# Side-chain requirements for a nanobody against a bacterial cupin domain

The site considered here, on a bacterial cupin type-2 domain-containing protein, sets a binder two different chemical tasks. One side is a nonpolar run of prolines and valines leading into a short helix, which offers few hydrogen-bonding groups. Beside it lie a loop and strands where glutamates mingle with aromatic residues. A nanobody (VHH) has to cover both surfaces without burying polar groups that find no partner. All structures and outcomes below come from a structure prediction model, and none was measured.

Target sequence: MHAVHPDQLEKEVWEGFPFYTLVPPVVGRNVEVYELEITQANPHKHEGENQIYIVRTGKGIMRIDDEAQEVGPGWVVHIPTGKMHSLEPLDGSSVVVYSIKHMLQPDVGA

Starting nanobody: QVQLQESGGGLVQAGGSLRLSCAASGRTDSIRVMGWFRQAPGKEREFVAAVYRGVGYAYYADSVKGRFTISRDNAKNTVFLQMNSLKPEDTAVYYCAGATFNGDLRDESRADYWGKGTQVTVSS

Backbone model:
Amino acid sequence: MHAVHPDQLEKEVWEGFPFYTLVPPVVGRNVEVYELEITQANPHKHEGENQIYIVRTGKGIMRIDDEAQEVGPGWVVHIPTGKMHSLEPLDGSSVVVYSIKHMLQPDVGA
Amino acid sequence: QVQLQESGGGLVQAGGSLRLSCAASGRTDSIRVMGWFRQAPGKEREFVAAVYRGVGYAYYADSVKGRFTISRDNAKNTVFLQMNSLKPEDTAVYYCAGATFNGDLRDESRADYWGKGTQVTVSS
Repeated sequence: MHAVHPDQLEKEVWEGFPFYTLVPPVVGRNVEVYELEITQANPHKHEGENQIYIVRTGKGIMRIDDEAQEVGPGWVVHIPTGKMHSLEPLDGSSVVVYSIKHMLQPDVGA
Repeated sequence: QVQLQESGGGLVQAGGSLRLSCAASGRTDSIRVMGWFRQAPGKEREFVAAVYRGVGYAYYADSVKGRFTISRDNAKNTVFLQMNSLKPEDTAVYYCAGATFNGDLRDESRADYWGKGTQVTVSS
């Protein structure tokens, strides 16, 4: 059984962005799970993966290409492969999400 | 840059135990997974064990499962390989490897950094 909680894990940083690895590729195969703490908008895209954000805490504006949606705890957002996306925190706070990545090409990244 | 330095190799009798260490230095905050490979004379290098730095999940080649244990000390940027019930077939140069990506280190092309290796010799 692989069962983890971020409070028992070491925080990691990728290009200035803090995160936890919850389900790594060896466990999840084509599925990876992370917890992200998003403190500012960072527009980006990924090829070769579908992504789902589940908002755990905080409020923000989710942008996917030309679409925008305010999100908060309990919201679920699907980010299709190749779409530009960002999550901008509201009210000077951070937004914490679970990021579930379905990798179309194994081991292509976070 | 990251440098990996192995230690703890040597000569041991079959059935014995040995503990390898690999210390990372430099820009170690970029390392996501560390592990061990080995290469016996005349053979291809093969995966032995790895552990993710953050989540702490460890995984092993079938040939060593149940005999070897990998562990980590993130404060010292070090991983350890405890090798128990050693067999002559475990004789090899053991290489520490590290990756900057949360990849599957069983694919050695995922390794970004390699140590120089440490010799382990298991006598009958």

Residues are numbered sequentially along each chain, not by an antibody scheme. In the starting complex, the binder's CDR2 lies across the nonpolar side: Y52 rests on target P24, P25 and V26, V55 on target L9, T21 and P24, Y57 on target V27, and Y59 on target V26. In CDR1, R32 forms a salt bridge with target E12. In CDR3, N102 hydrogen-bonds to target T21 and D104 lies against target V26, while framework N74 hydrogen-bonds to target E10.

Every swap is made in the binder. Each variant is built from, and compared with, the best design so far, called the reference.

## CDR3 and CDR2 along the proline and valine patch

A swap is made in CDR3, G103V, and the predicted outcome for binding is an improvement. The glycine only grazes target P25, and the valine does no more, so the contacts do not explain the gain. A β-branched residue restricts the backbone far more than glycine does and may steady the loop. V103 is carried forward into the reference.

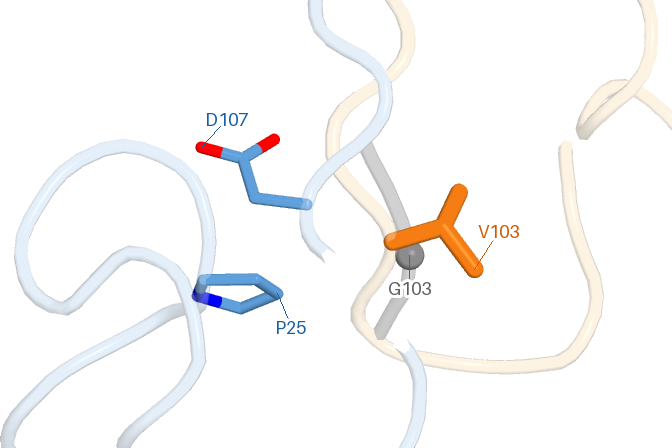
The G103V swap near target P25 and D107, with the old side chain in gray, the new one in orange and target residues in blue. The close-ups each come from a single predicted structure, whose polar contacts are dashed; only those that persist from model to model count as bonds in the text.

Benchmarked against the reference, the variant combining Y52K, Y57F and Y59R ranks far lower for predicted binding. In the reference, these CDR2 tyrosines together cover target P24 through V27, and Y52 also hydrogen-bonds to the backbone of target V26. The variant cannot be placed on the target with confidence. Putting positive charges where rings met a nonpolar surface is a plausible cause, but this variant cannot apportion the loss among its swaps. None is kept.

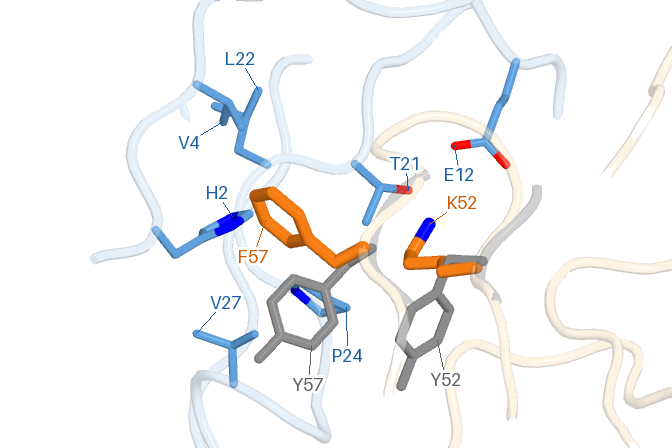
Y57F and Y52K, with the variant laid onto the earlier design's pose, among target residues including L22, P24 and V27.

By the model's reckoning, the Y52W variant is a much weaker binder than the reference. The tyrosine's fit against target P24, P25 and V26 gives way to an uncertain pose. Tryptophan is also aromatic and often stacks well on proline, so aromatic character alone seems insufficient here. Its fused rings may be too broad for the space.

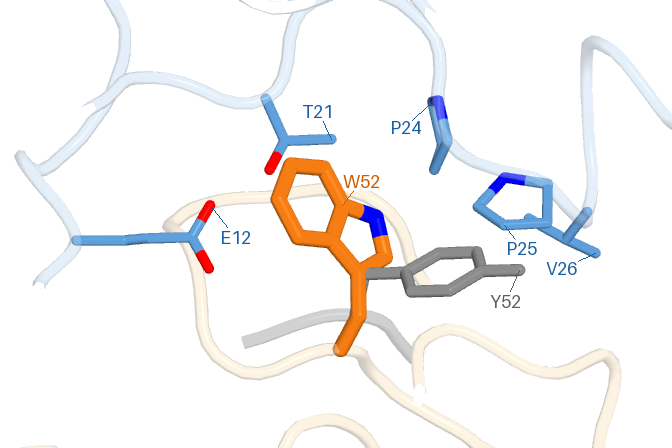
Y52W beside target T21, P24, P25 and V26.

Y59R on its own, compared with the reference, is predicted to reduce affinity sharply. The tyrosine lies against target V26, whereas the arginine variant has no reliable binding geometry. Valine can neither balance a charge nor accept a hydrogen bond with its side chain, which probably makes it a poor neighbor for arginine. This swap would be enough to account for the loss in the earlier triple variant, though it does not clear the other two.

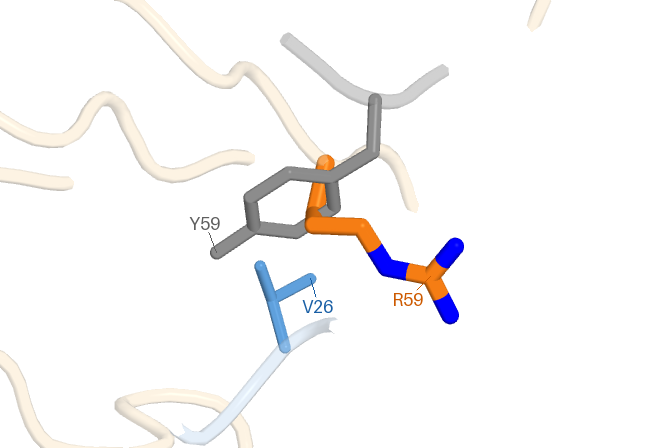
Y59R next to target V26.

Swap in V55G and the binder ends up far weaker in the prediction. This CDR2 valine nestles among target L9, T21 and P24, and without it the model finds no convincing pose. Glycine removes the nonpolar side chain that bridges those residues and also loosens the backbone. Either effect could contribute, and the valine stays.

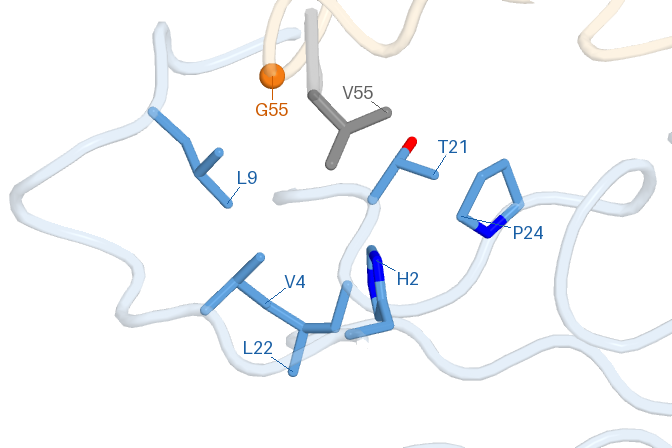
V55G amid target residues including L9, T21 and P24.

Another swap is made at position 52, Y52R, and the computed outcome is a steep decline in binding. The ring that covers target P24, P25 and V26 is gone, and no dependable arrangement of the complex emerges. Arginine is long and ends in a flat group, but its charge and flexibility appear to make it a poor substitute for a compact ring on this surface.

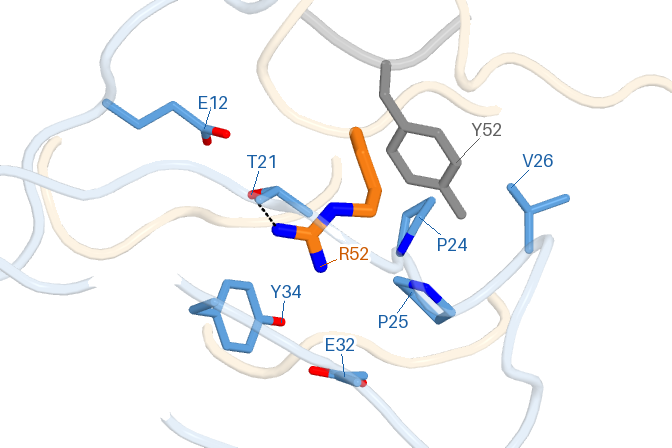
Y52R with target P24, P25 and V26 and the nearby E12, E32 and Y34.

## CDR1 and CDR2 at the acidic edge

Set against the reference, the variant carrying R32H, Y52F and A58T ranks higher for predicted binding. In CDR1, histidine replaces the arginine's salt bridge to target E12 with a hydrogen bond and close packing on the same residue. It keeps the contact with target F19 and the hydrogen bond to the backbone of target V13. In CDR2, F52 still covers target P24, P25 and V26 but lacks the hydroxyl that bonded to the V26 backbone, and position 58 makes no steady contact before or after. Elsewhere, binder F101 comes to rest on target W14, and binder V55 loses touch with target L9.

No single swap can be credited from this comparison, although it shows that the design can improve without the salt bridge at 32 or the hydroxyl at 52. All three swaps pass into the new reference.

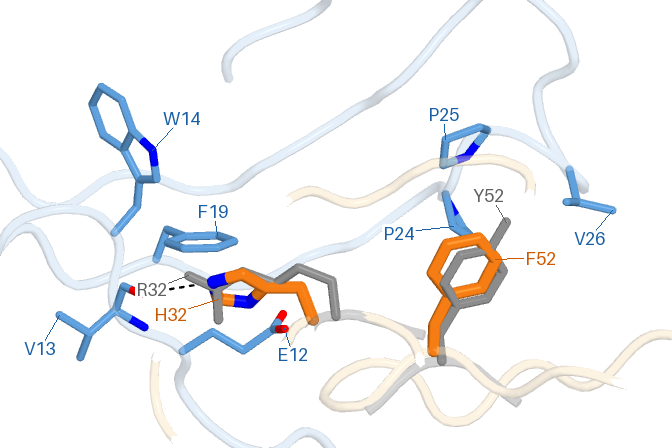
R32H and Y52F, with target E12, V13, W14 and F19 and the P24 to V26 stretch.

The model reckons the G54F variant a weaker binder than the reference. The CDR2 glycine sits lightly against target L9, E10 and E12, while the phenylalanine presses on E10 and E12. Binder V55 regains target L9, but binder H32 loses its hydrogen bond to the target V13 backbone, and binder N102 loses one to target Y34. A bulky ring against glutamates is a poor chemical match and seems to shift the neighboring loops, so the glycine is retained.

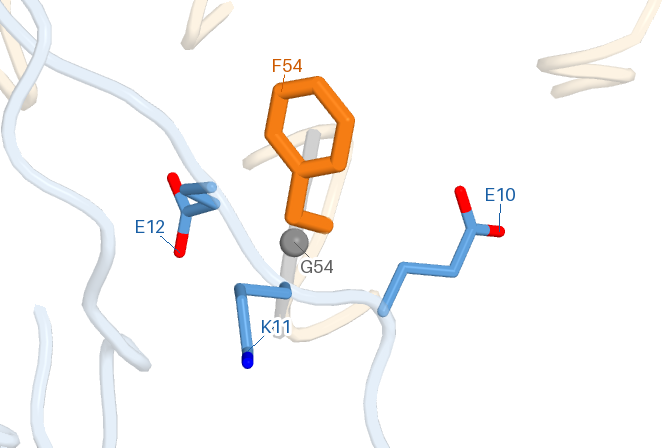
G54F against target E10, K11 and E12.

## CDR3 and its neighbors over the strands and helix

Relative to the reference, N102K is predicted to lower affinity greatly. The CDR3 asparagine hydrogen-bonds to target T21 and Y34 and lies against target P25, whereas the lysine variant yields no trustworthy pose. Although the site has acidic residues, a long, charged side chain is apparently hard to accommodate in the space that the short amide occupies.

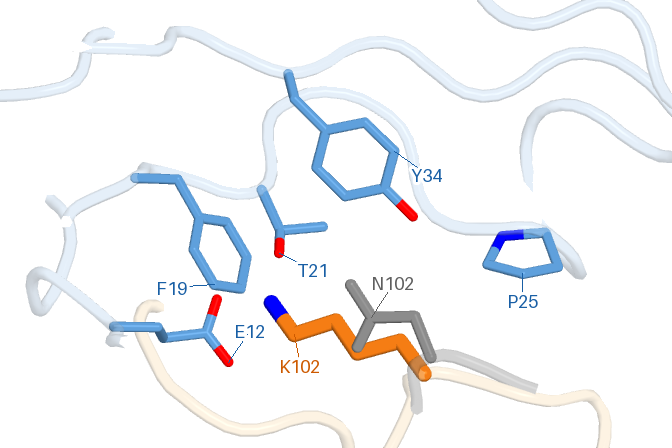
N102K, with the variant laid onto the earlier design's pose, near target E12, F19, T21, P25 and Y34.

With F101R swapped in, the binder is expected to bind about as well as the reference. The CDR3 phenylalanine rests on target W14, and the arginine only brushes it. That aromatic contact therefore seems to contribute little, perhaps because it is exposed enough for a charged group to remain in water. With no gain on offer, F101 stays.

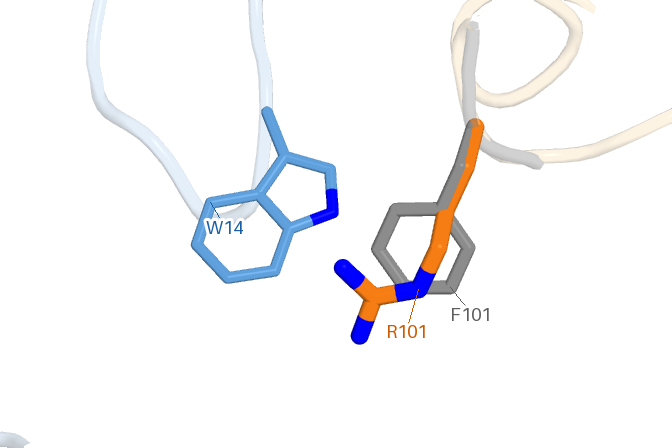
F101R beside target W14.

A further swap is made in CDR3, R106W, and the predicted outcome is a large decline. The arginine makes only glancing contact with target V26, yet the tryptophan variant cannot be positioned with any certainty. So slight a contact does not explain the loss. The arginine may help shape the binder's own loop, or the indole may not fit.

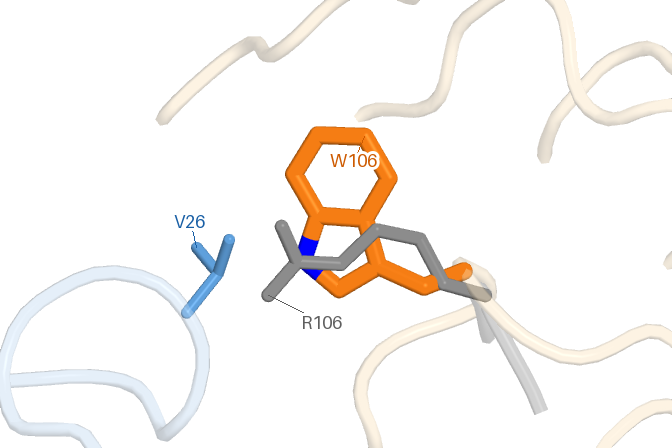
R106W near target V26.

Benchmarked against the reference, the variant with F52Y, N102G and D104P ranks far lower for modelled binding. The swaps affect the ring on target P24 to V26, the amide bonded to target T21 and Y34, and the aspartate against target V26, and the resulting pose is too uncertain to read. Tyrosine at 52 was compatible with the earlier designs, which directs suspicion toward CDR3. Proline at 104 would constrain the backbone and remove its amide hydrogen, but that swap is not isolated here. The reference is unchanged.

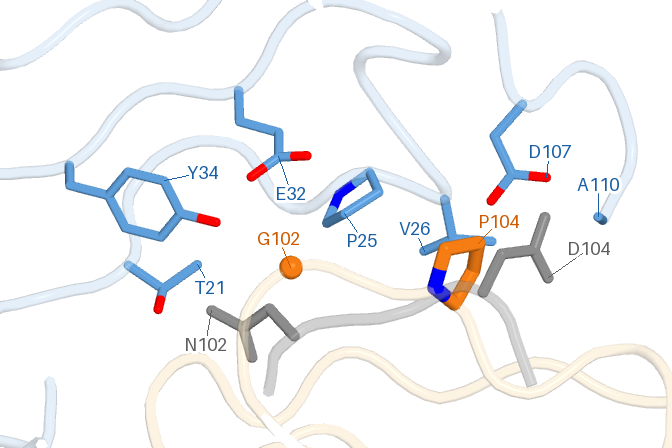
N102G and D104P among target residues including T21, P25, V26 and Y34.

According to the model, the N102H variant is a far weaker binder than the reference. The histidine keeps the hydrogen bond to target T21, trades the one to target Y34 for one to target E12, and packs against target F19, T21, P25 and Y34. Meanwhile binder H32 loses its bond to the target V13 backbone, and binder V55 comes away from target P24. As with lysine, the likely problem is size: the larger residue touches more of the target but appears to displace other parts of the interface.

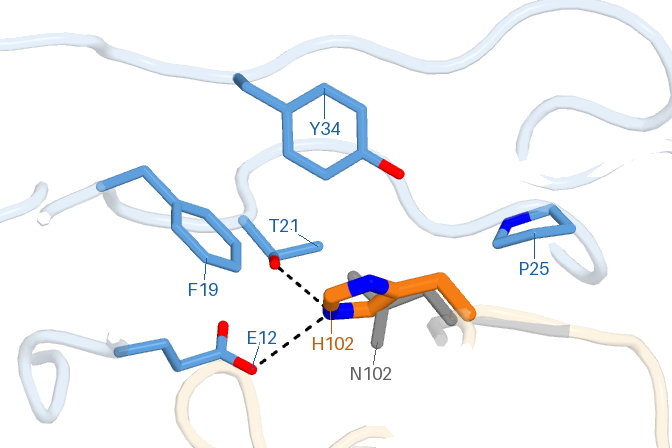
N102H surrounded by target E12, F19, T21, P25 and Y34.

## Between the glutamates and the prolines

G54Y, compared with the reference, is predicted to reduce affinity. The tyrosine presses on target E10 and E12, which the glycine only skims, and the changes seen with phenylalanine recur. Binder V55 recovers target L9, while binder H32 and N102 lose their hydrogen bonds to target V13 and Y34, respectively. Adding a hydroxyl does not rescue the ring, which suggests that bulk, or the loss of glycine's backbone freedom, is the difficulty.

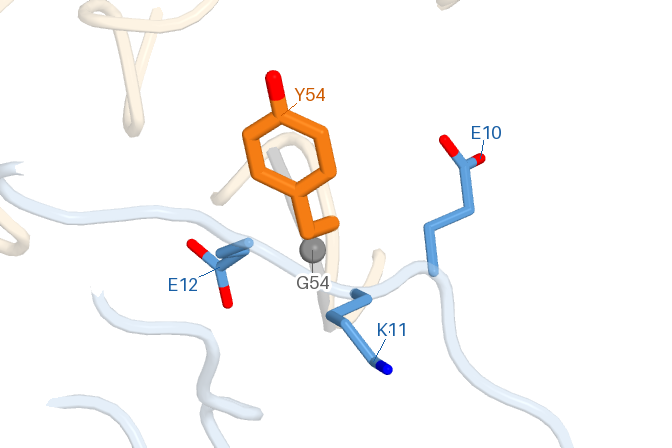
G54Y against target E10, K11 and E12.

Swap in R53L and the result is a stronger predicted binder. The CDR2 arginine forms a salt bridge with target E10, a residue that the leucine scarcely reaches, and binder V55 again settles on target L9. Exposed salt bridges often yield little, because both partners are already well solvated, and releasing this one may let CDR2 seat better. The L9 contact is unlikely to be the whole explanation, since it also returned in the poorer variants at position 54. L53 joins the reference.

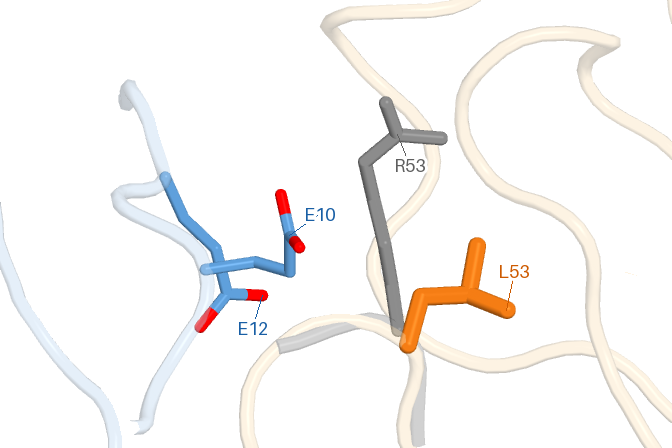
R53L near target E10 and E12.

A swap is made in CDR1, H32R, restoring the starting residue, and the predicted outcome for binding is a marked decline. Both side chains pack on target E12 and F19 and hydrogen-bond to the target V13 backbone, and arginine turns the hydrogen bond with E12 into a salt bridge. These contacts do not account for the loss. The comparison does isolate position 32, showing that histidine is strongly preferred in this background and suggesting that it contributed to the earlier three-swap gain.

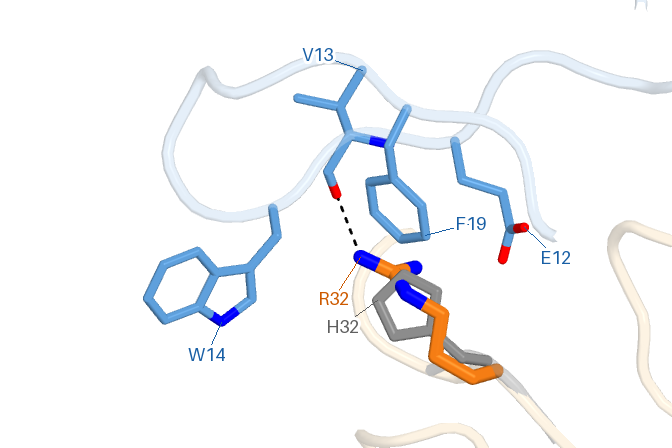
H32R with target E12, V13, W14 and F19.

Judged against the reference, the N102G variant ranks about equally for predicted binding. The asparagine, which in this reference hydrogen-bonds to target T21 and lies on target P25, gives way to a glycine that only grazes target P25, E32 and Y34. Binder F101 gains contact with target F19 and Y34, possibly in compensation, while binder H32 loses its hydrogen bond to target E12. Position 102 thus seems to tolerate shrinking much better than growth. The result also points, indirectly, to D104P in the earlier variant that contained both swaps. N102 is retained.

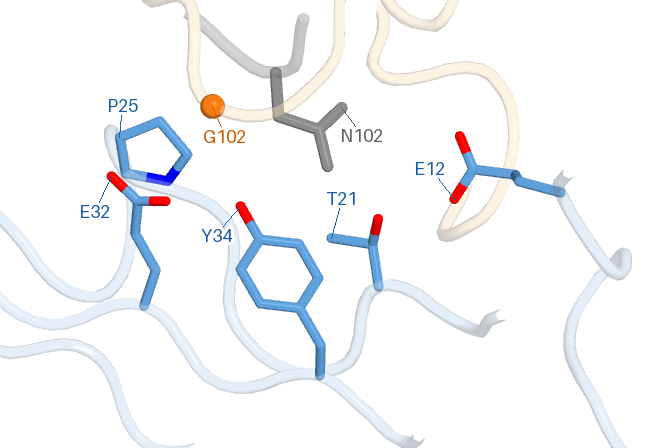
N102G near target E12, T21, P25, E32 and Y34.

By the model's reckoning, the F52S variant is a much weaker binder than the reference. Serine is too short to replace the ring over target P24, P25 and V26, and the model no longer settles on a credible complex. Together with the tryptophan and arginine results, this suggests that the position needs an uncharged ring of about phenylalanine's size.

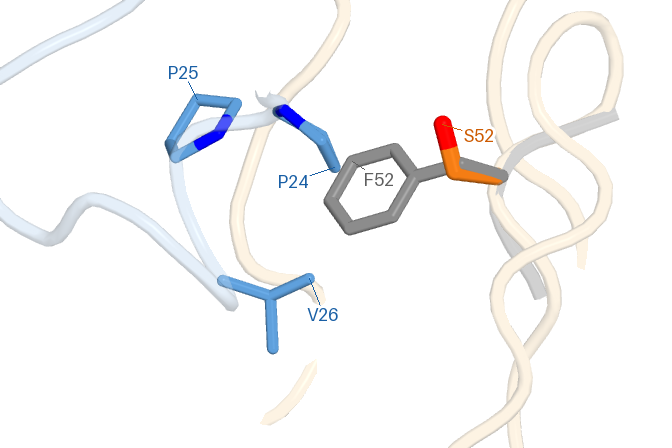
F52S beside target P24, P25 and V26.

## What the target asks of a binder

The best design overall is the R53L variant, which differs from the start by R32H, Y52F, R53L, A58T and G103V. Its predicted binding ranks far above that of the starting nanobody, although the modelled interface is only moderately confident.

Final nanobody: QVQLQESGGGLVQAGGSLRLSCAASGRTDSIHVMGWFRQAPGKEREFVAAVFLGVGYTYYADSVKGRFTISRDNAKNTVFLQMNSLKPEDTAVYYCAGATFNVDLRDESRADYWGKGTQVTVSS

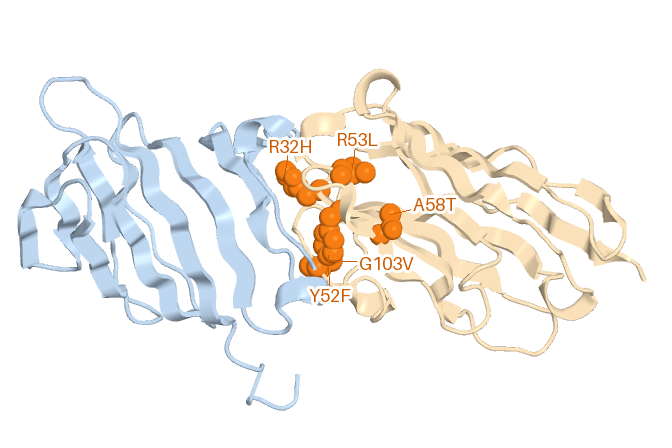
The whole final complex, with the target in pale blue, the binder in pale orange and the side chains that differ from the start as orange spheres.

The predictions favor nonpolar coverage of the target's proline and valine patch by CDR2. This means phenylalanine or tyrosine at binder position 52 over target P24 to V26, valine at 55 among target L9, T21 and P24, and tyrosine at 59 on target V26. Binder Y57 and D104 also lie on this patch, but neither was varied alone.

At the acidic edge, the predictions favor histidine at binder position 32, against target E12, V13 and F19, and leucine at 53. Both outperform arginines that form salt bridges. Glycine is preferred at 54, where the final design makes a backbone-to-backbone hydrogen bond with target E10. In CDR3, they favor a small residue at 102, either asparagine or glycine, and valine over glycine at 103, while 101 accepts phenylalanine or arginine.

The changes to avoid, on the same computed evidence, are positive charge at 52 or 59, a much larger or smaller side chain at 52, glycine at 55, aromatic rings at 54, lysine or histidine at 102, and tryptophan at 106. Proline at 104 is suspect. Across this site, the predictions favor side chains that fit the available space over those that merely add contacts or pair charges.